# Nanobody design against a cupin domain-containing protein

Target, a cupin domain-containing protein from Alphaproteobacteria: MPPPKRRRHDDAPVLARFPLHLGRRSRALPQPEFTGMEWYAAYFERHASDGDDAWIAQQFSFSESWTSCERHPLGDEAVICASGEITLIQELPDGPRKIDLRAGDYAVNPRGVWHTADVSGRATALFITAGRGTEHRPR

Starting nanobody, numbered sequentially like the target: DVQLQASGGGSVQAGGSLRLSCVASQNISDFYDLGWYRQVPGSQRERVALIFLPPEVYAGSVEGRFTISRDNAKNSIYLQMNNLKPEDSAVYYCRASTKKAYWGQGTQVTVSS

The predicted pose of the binder on its target:
Amino acid sequence: MPPPKRRRHDDAPVLARFPLHLGRRSRALPQPEFTGMEWYAAYFERHASDGDDAWIAQQFSFSESWTSCERHPLGDEAVICASGEITLIQELPDGPRKIDLRAGDYAVNPRGVWHTADVSGRATALFITAGRGTEHRPR
Amino acid sequence: DVQLQASGGGSVQAGGSLRLSCVASQNISDFYDLGWYRQVPGSQRERVALIFLPPEVYAGSVEGRFTISRDNAKNSIYLQMNNLKPEDSAVYYCRASTKKAYWGQGTQVTVSS
Repeated sequence: MPPPKRRRHDDAPVLARFPLHLGRRSRALPQPEFTGMEWYAAYFERHASDGDDAWIAQQFSFSESWTSCERHPLGDEAVICASGEITLIQELPDGPRKIDLRAGDYAVNPRGVWHTADVSGRATALFITAGRGTEHRPR
Repeated sequence: DVQLQASGGGSVQAGGSLRLSCVASQNISDFYDLGWYRQVPGSQRERVALIFLPPEVYAGSVEGRFTISRDNAKNSIYLQMNNLKPEDSAVYYCRASTKKAYWGQGTQVTVSS
């Protein structure tokens, strides 16, 4: 049996390469290909009129535990495990909270909460983030 | 000032493999982005593979065939290129960035059919 003809999704944006902007008034806007740190500055400038009422959806893969912590002071972040295993670690006032995620599981990093992750092997997750003002520090 | 020294290019038959190396003059843990880009004459430089903090991101045309990695102790980043195709022929550049980008000199990869 010959391989399928060019499938429809070969022409569709792949989330791992082309983030999705979820803007005001329920708009969903595919974005240019992700290119690293400069991409975020341009993205926030391009969508400045949405203010703090927007989310970005991105898919990332990891082959090692995070070496830094993040927090999102202006909104929440949903983390949805697509494959592999991720241990999310949140710094709460009463101590660290560990959340084990397998494929299909999700968790929320609340605004202002420092978080990091452990990965043992390769894992992939979808991040839906209110990302303006995101801060980083060493773990 | 950051110096990046790329090496490991060469000529190889289609289906072959090459490993590119890039040595930085300072700790690579100081950068937010570490990556490999490539360029053919007359075209824009295109991203091939990127480590952004911890995530790895690949161009669609190389996914499953190329692997980016790093060794912080050696201040080095690598690109393992497997199952090479003639369309992978290009000058490959390593890049490291914070608020500004630093580029290595290119290393030529030539894949013959």

All structures and effects on binding were computed, and none was tested experimentally.

## The CDR2 and CDR3 loops

The first mutant changed nanobody Pro54 to Ser in CDR2 and Ser97 to Phe in CDR3. The starting design had no reliable pose from which to read their contacts. Predicted affinity rose sharply, and this mutant became the reference, the best design so far. Ser54 lay against the target's Phe62 and Trp66 and hydrogen-bonded to the Thr67 backbone, while Phe97 covered target Met37 and Glu38. Either substitution, or both, could have driven the gain.

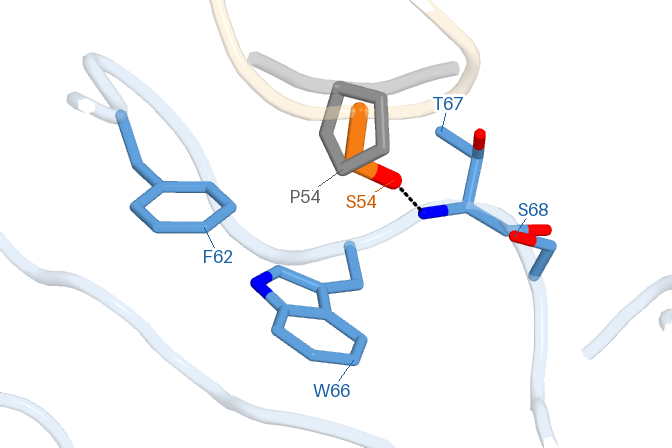
Pro54 to Ser near target Phe62, Trp66 and Thr67, with the old side chain gray, the new one orange and the target blue. In every panel, a dashed line is a polar contact in that particular model; some don't hold up in repeat predictions, and the text doesn't count them.

Lys100 to Gly removed a CDR3 side chain that had no consistent contact with the target. The calculation strongly disfavored it, and no dependable pose emerged. The contacts did not explain this, though glycine's flexibility may have unsettled the loop.

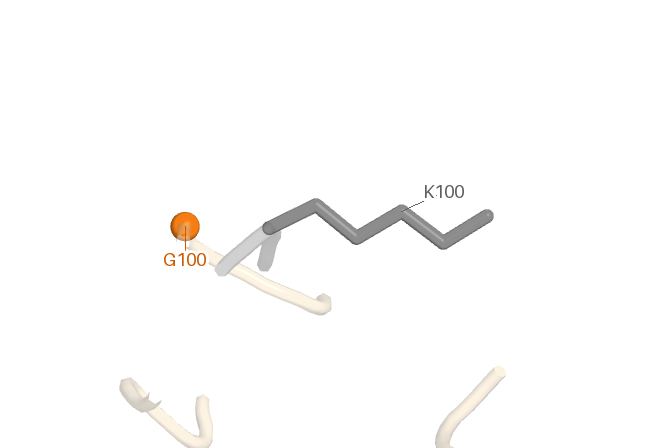
Lys100 to Gly, with no target residue near enough to draw.

Phe52 to Tyr added a hydroxyl to a CDR2 ring that touched target Phe34, Gly36, Met37, Tyr40 and Phe60. The mutant ranked about level with the reference and was not kept. Tyrosine met the same residues, so the hydroxyl apparently fitted without contributing anything.

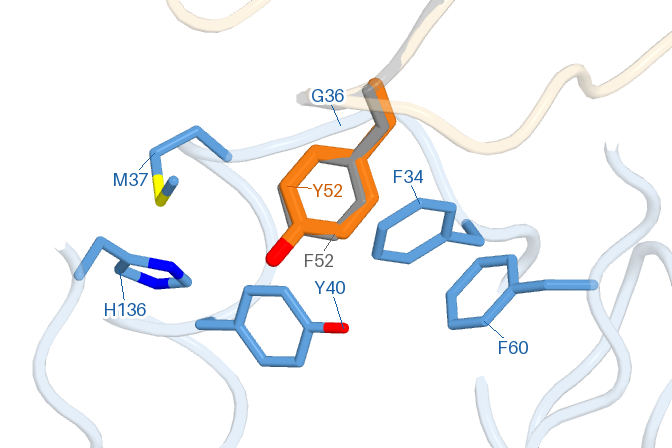
Phe52 to Tyr among target Phe34, Met37, Tyr40 and Phe60.

Phe97 to Gly took away the ring resting on target Met37 and Glu38. This was predicted to be very damaging. The nanobody no longer docked convincingly, suggesting that the ring's nonpolar contact helped anchor it.

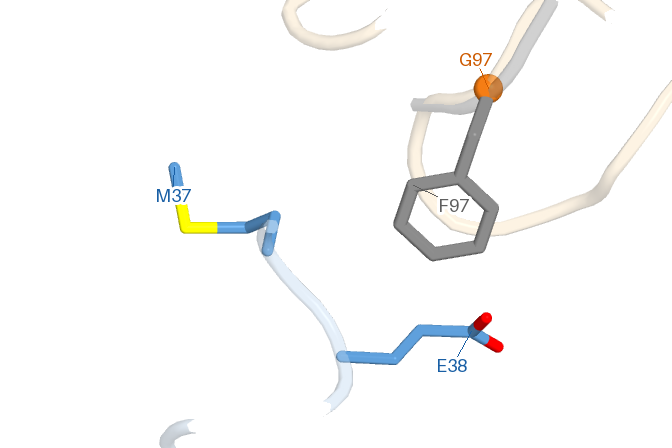
Phe97 to Gly, overlaid on the reference pose beside target Met37 and Glu38.

## CDR1 and the neighboring CDR2 surface

In CDR1, Asp33 to Ser shortened a residue that touched target Gly36 and Met37 and hydrogen-bonded to the Met37 backbone. Predicted affinity fell steeply. The pose became uncertain, perhaps because serine lacked the reach and charge of a carboxylate, which is well suited to accepting a backbone hydrogen bond.

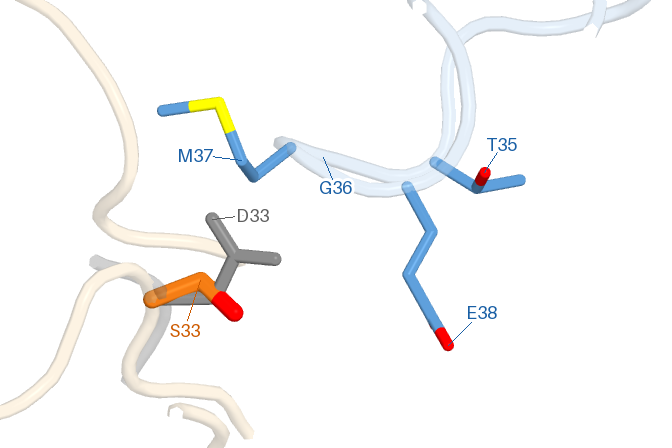
Asp33 to Ser, overlaid on the reference pose near target Gly36 and Met37.

Phe52 to His placed a smaller, more polar ring in the CDR2 site lined by target Phe34, Gly36, Met37, Tyr40 and Phe60. The mutant ranked higher and became the reference. Histidine touched the same residues as phenylalanine and tyrosine had, so the contacts left its advantage unexplained.

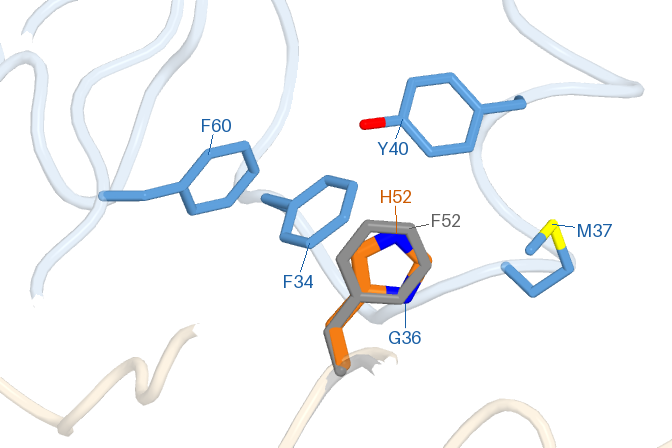
Phe52 to His among target Phe34, Met37, Tyr40 and Phe60.

Ser54 to Leu replaced the CDR2 residue that met target Phe62 and Trp66 and bonded to the Thr67 backbone. It was expected to hurt considerably. Leucine touched Phe62, Glu64 and Trp66 but lost the hydrogen bond. Nanobody Glu56 also lost its bonds to target Ser61 and Ser63, as did framework Arg70 to Thr67. The branched side chain probably pushed these polar partners apart.

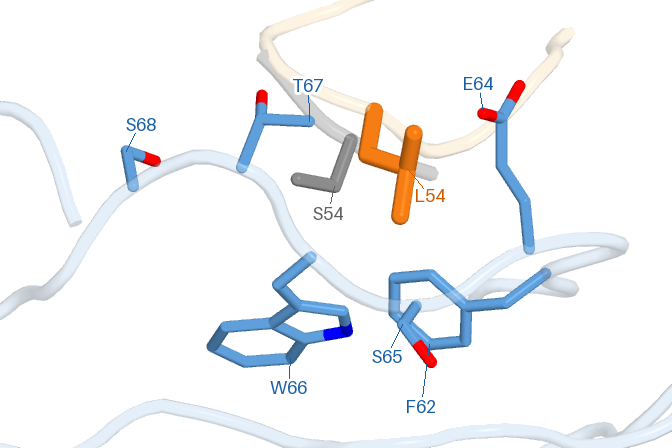
Ser54 to Leu beside target Phe62, Glu64, Trp66 and Thr67.

Next door, Leu53 to Ser altered a side chain packed against target Met37 and His136. The calculation disfavored this mutant. Serine traded those contacts for a hydrogen bond to target Ser68. Elsewhere, nanobody Val57 reached target Phe34, and Asp33 came near the similarly charged target Glu38. The new contacts seemingly could not offset the lost packing and possible repulsion.

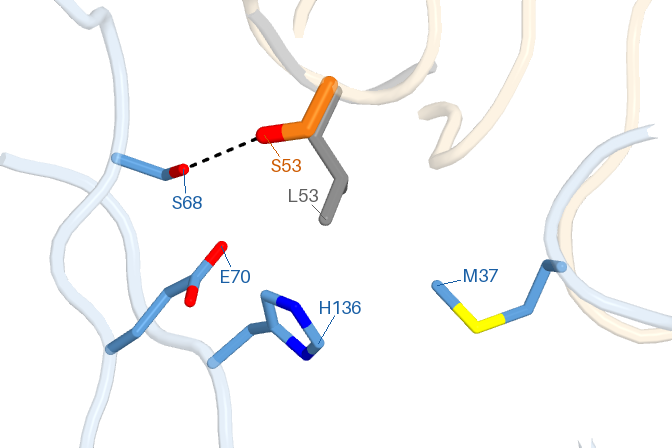
Leu53 to Ser near target Met37, Ser68 and His136.

A double mutant combined Asp33 to Met with Leu53 to His. Both original residues touched target Met37, with Asp33 also contacting Gly36 and Leu53 contacting His136. It ranked far lower and could not be placed reliably. Losing either the carboxylate or the leucine packing might have been responsible, but the effects could not be separated.

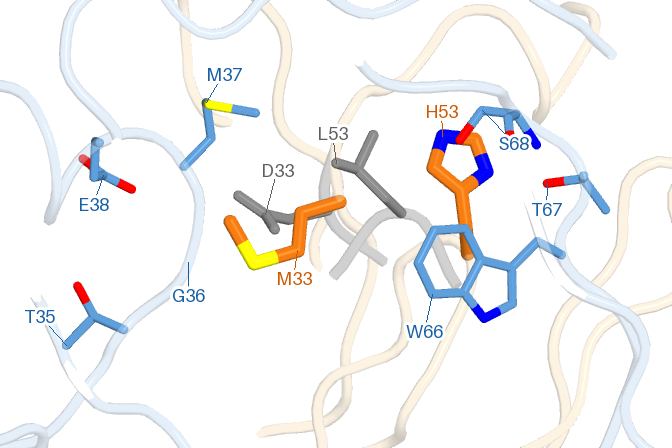
Asp33 to Met and Leu53 to His, overlaid on the reference pose near target Gly36, Met37 and Ser68.

## Around target Met37

Phe97 to Thr put a short, branched side chain in place of the CDR3 ring over target Met37 and Glu38. Predicted affinity dropped heavily. As with glycine, no credible pose remained, which suggested that this position needed a large nonpolar surface.

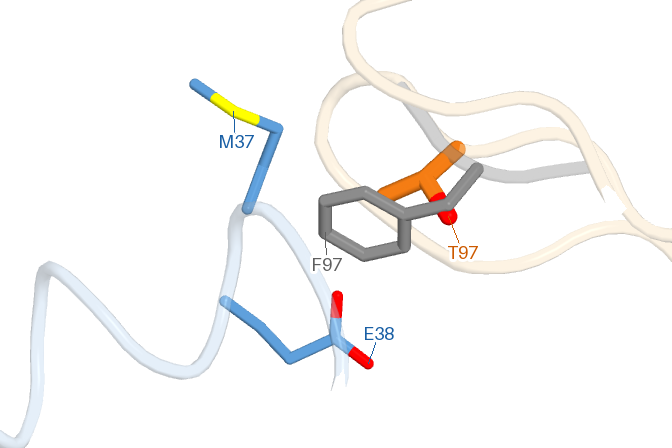
Phe97 to Thr beside target Met37 and Glu38.

Tyr32 to Met exchanged a CDR1 ring touching target Met37 for a flexible chain. It was predicted to be tolerated, with no clear gain, and the reference kept tyrosine. Methionine contacted Met37 and His136, while nanobody Val57 picked up target Phe34. Either side chain appeared to supply enough hydrophobic surface.

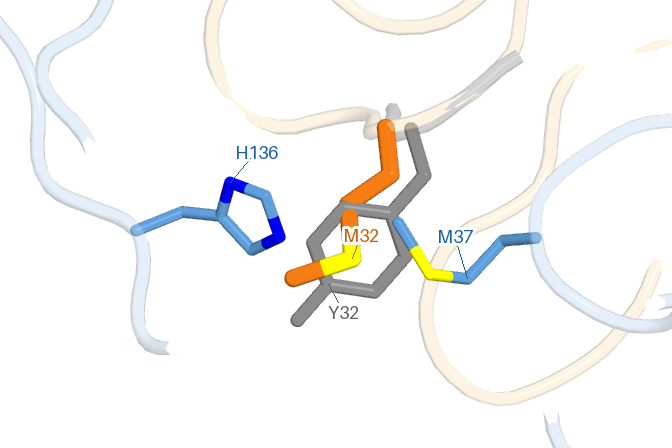
Tyr32 to Met beside target Met37 and His136.

## CDR2 along target Phe60 to Thr67

Pro55 to Ala changed a residue lying on target Phe60 and Phe62. The substitution was expected to help, and it joined the reference. Alanine kept both contacts, nanobody Arg70 gained a salt bridge to target Glu64, and Ser54 moved off Phe62. Removing proline's backbone constraint may have let the loop settle more comfortably.

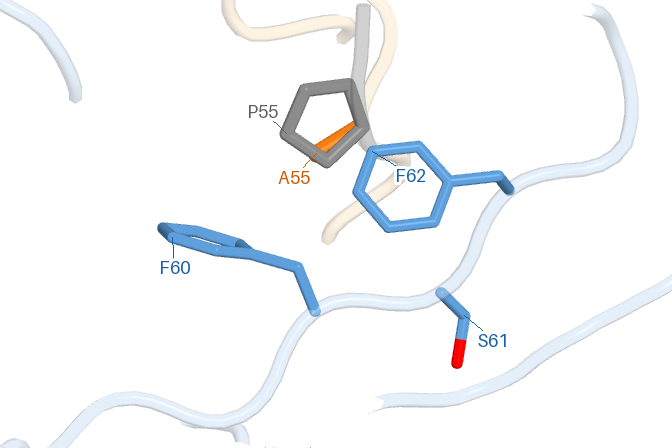
Pro55 to Ala beside target Phe60, Ser61 and Phe62.

Ser54 to Tyr enlarged the residue that now touched target Trp66 and bonded to the Thr67 backbone. This mutant ranked lower. Tyrosine packed against Phe62 and Trp66 but, like leucine, gave up the hydrogen bond, which was probably worth more than the extra packing.

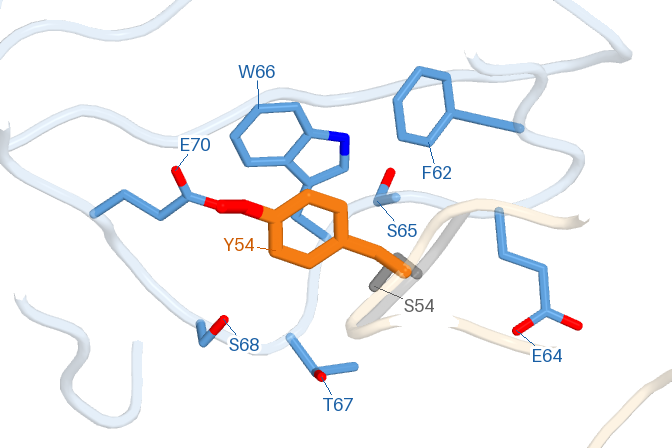
Ser54 to Tyr near target Phe62, Trp66 and Thr67.

## CDR1 at target Gly36 and Met37

Asp33 to Leu put a nonpolar side chain of similar shape where aspartate had touched target Gly36 and bonded to the Met37 backbone. The calculation weighed heavily against it. No trustworthy pose was found, implying that shape could not stand in for the carboxylate's polarity.

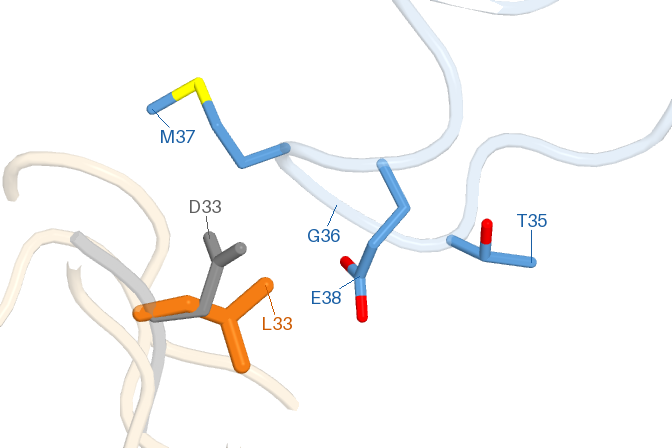
Asp33 to Leu, overlaid on the reference pose near target Gly36 and Met37.

Asp33 to Thr offered a branched alcohol at the same Gly36 and Met37 contact. Predicted affinity fell, though less than with serine or leucine. Threonine kept Gly36 and the backbone hydrogen bond but no longer packed against Met37. Nanobody His52 lost target Phe60, and Leu53 lost Met37 and His136, while framework Arg47 and Leu50 gained packing on target Glu33 and Thr35, respectively. The nanobody seemed to have shifted, so the hydrogen bond alone was probably insufficient.

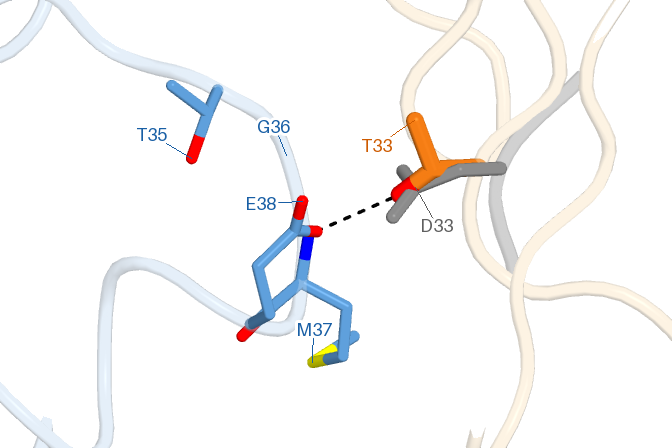
Asp33 to Thr near target Thr35, Gly36 and Met37.

## The interface as a whole

The best design carried Phe52 to His, Pro54 to Ser, Pro55 to Ala and Ser97 to Phe. It ranked far above the start and had a confidently modeled interface.

Final nanobody: DVQLQASGGGSVQAGGSLRLSCVASQNISDFYDLGWYRQVPGSQRERVALIHLSAEVYAGSVEGRFTISRDNAKNSIYLQMNNLKPEDSAVYYCRAFTKKAYWGQGTQVTVSS

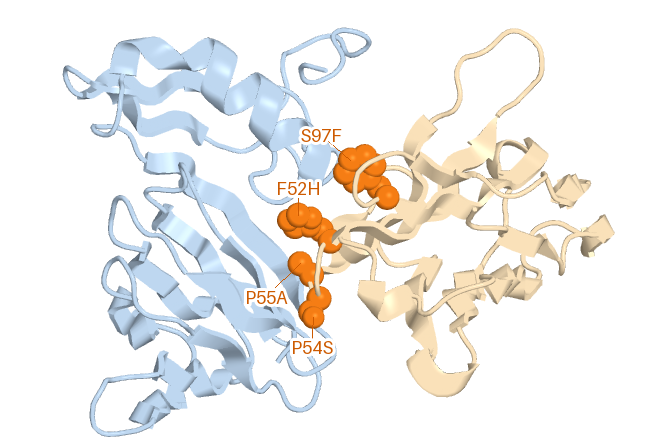
The final complex, with the target pale blue, the nanobody pale orange and the substituted side chains as orange spheres.

The predictions favored a binder that surrounded target Met37, using a large ring at position 97, leucine at 53, tyrosine or methionine at 32, and aspartate at 33 to bond to the backbone. Histidine was the preferred ring at 52, against target Phe34, Met37 and Phe60. Along target Phe60 to Thr67, small residues did best: serine at 54 for the backbone hydrogen bond, and alanine at 55 against the phenylalanines.

Modeled salt bridges joined nanobody Arg47, Glu56, Arg70 and Arg95 to target Glu33, Arg122, Glu64 and Glu38, respectively, although these positions were never varied. The calculations argued against bulk at 54, small residues at 53 or 97, every replacement tried for Asp33, and glycine at 100, even though Lys100 made no stable contact with the target.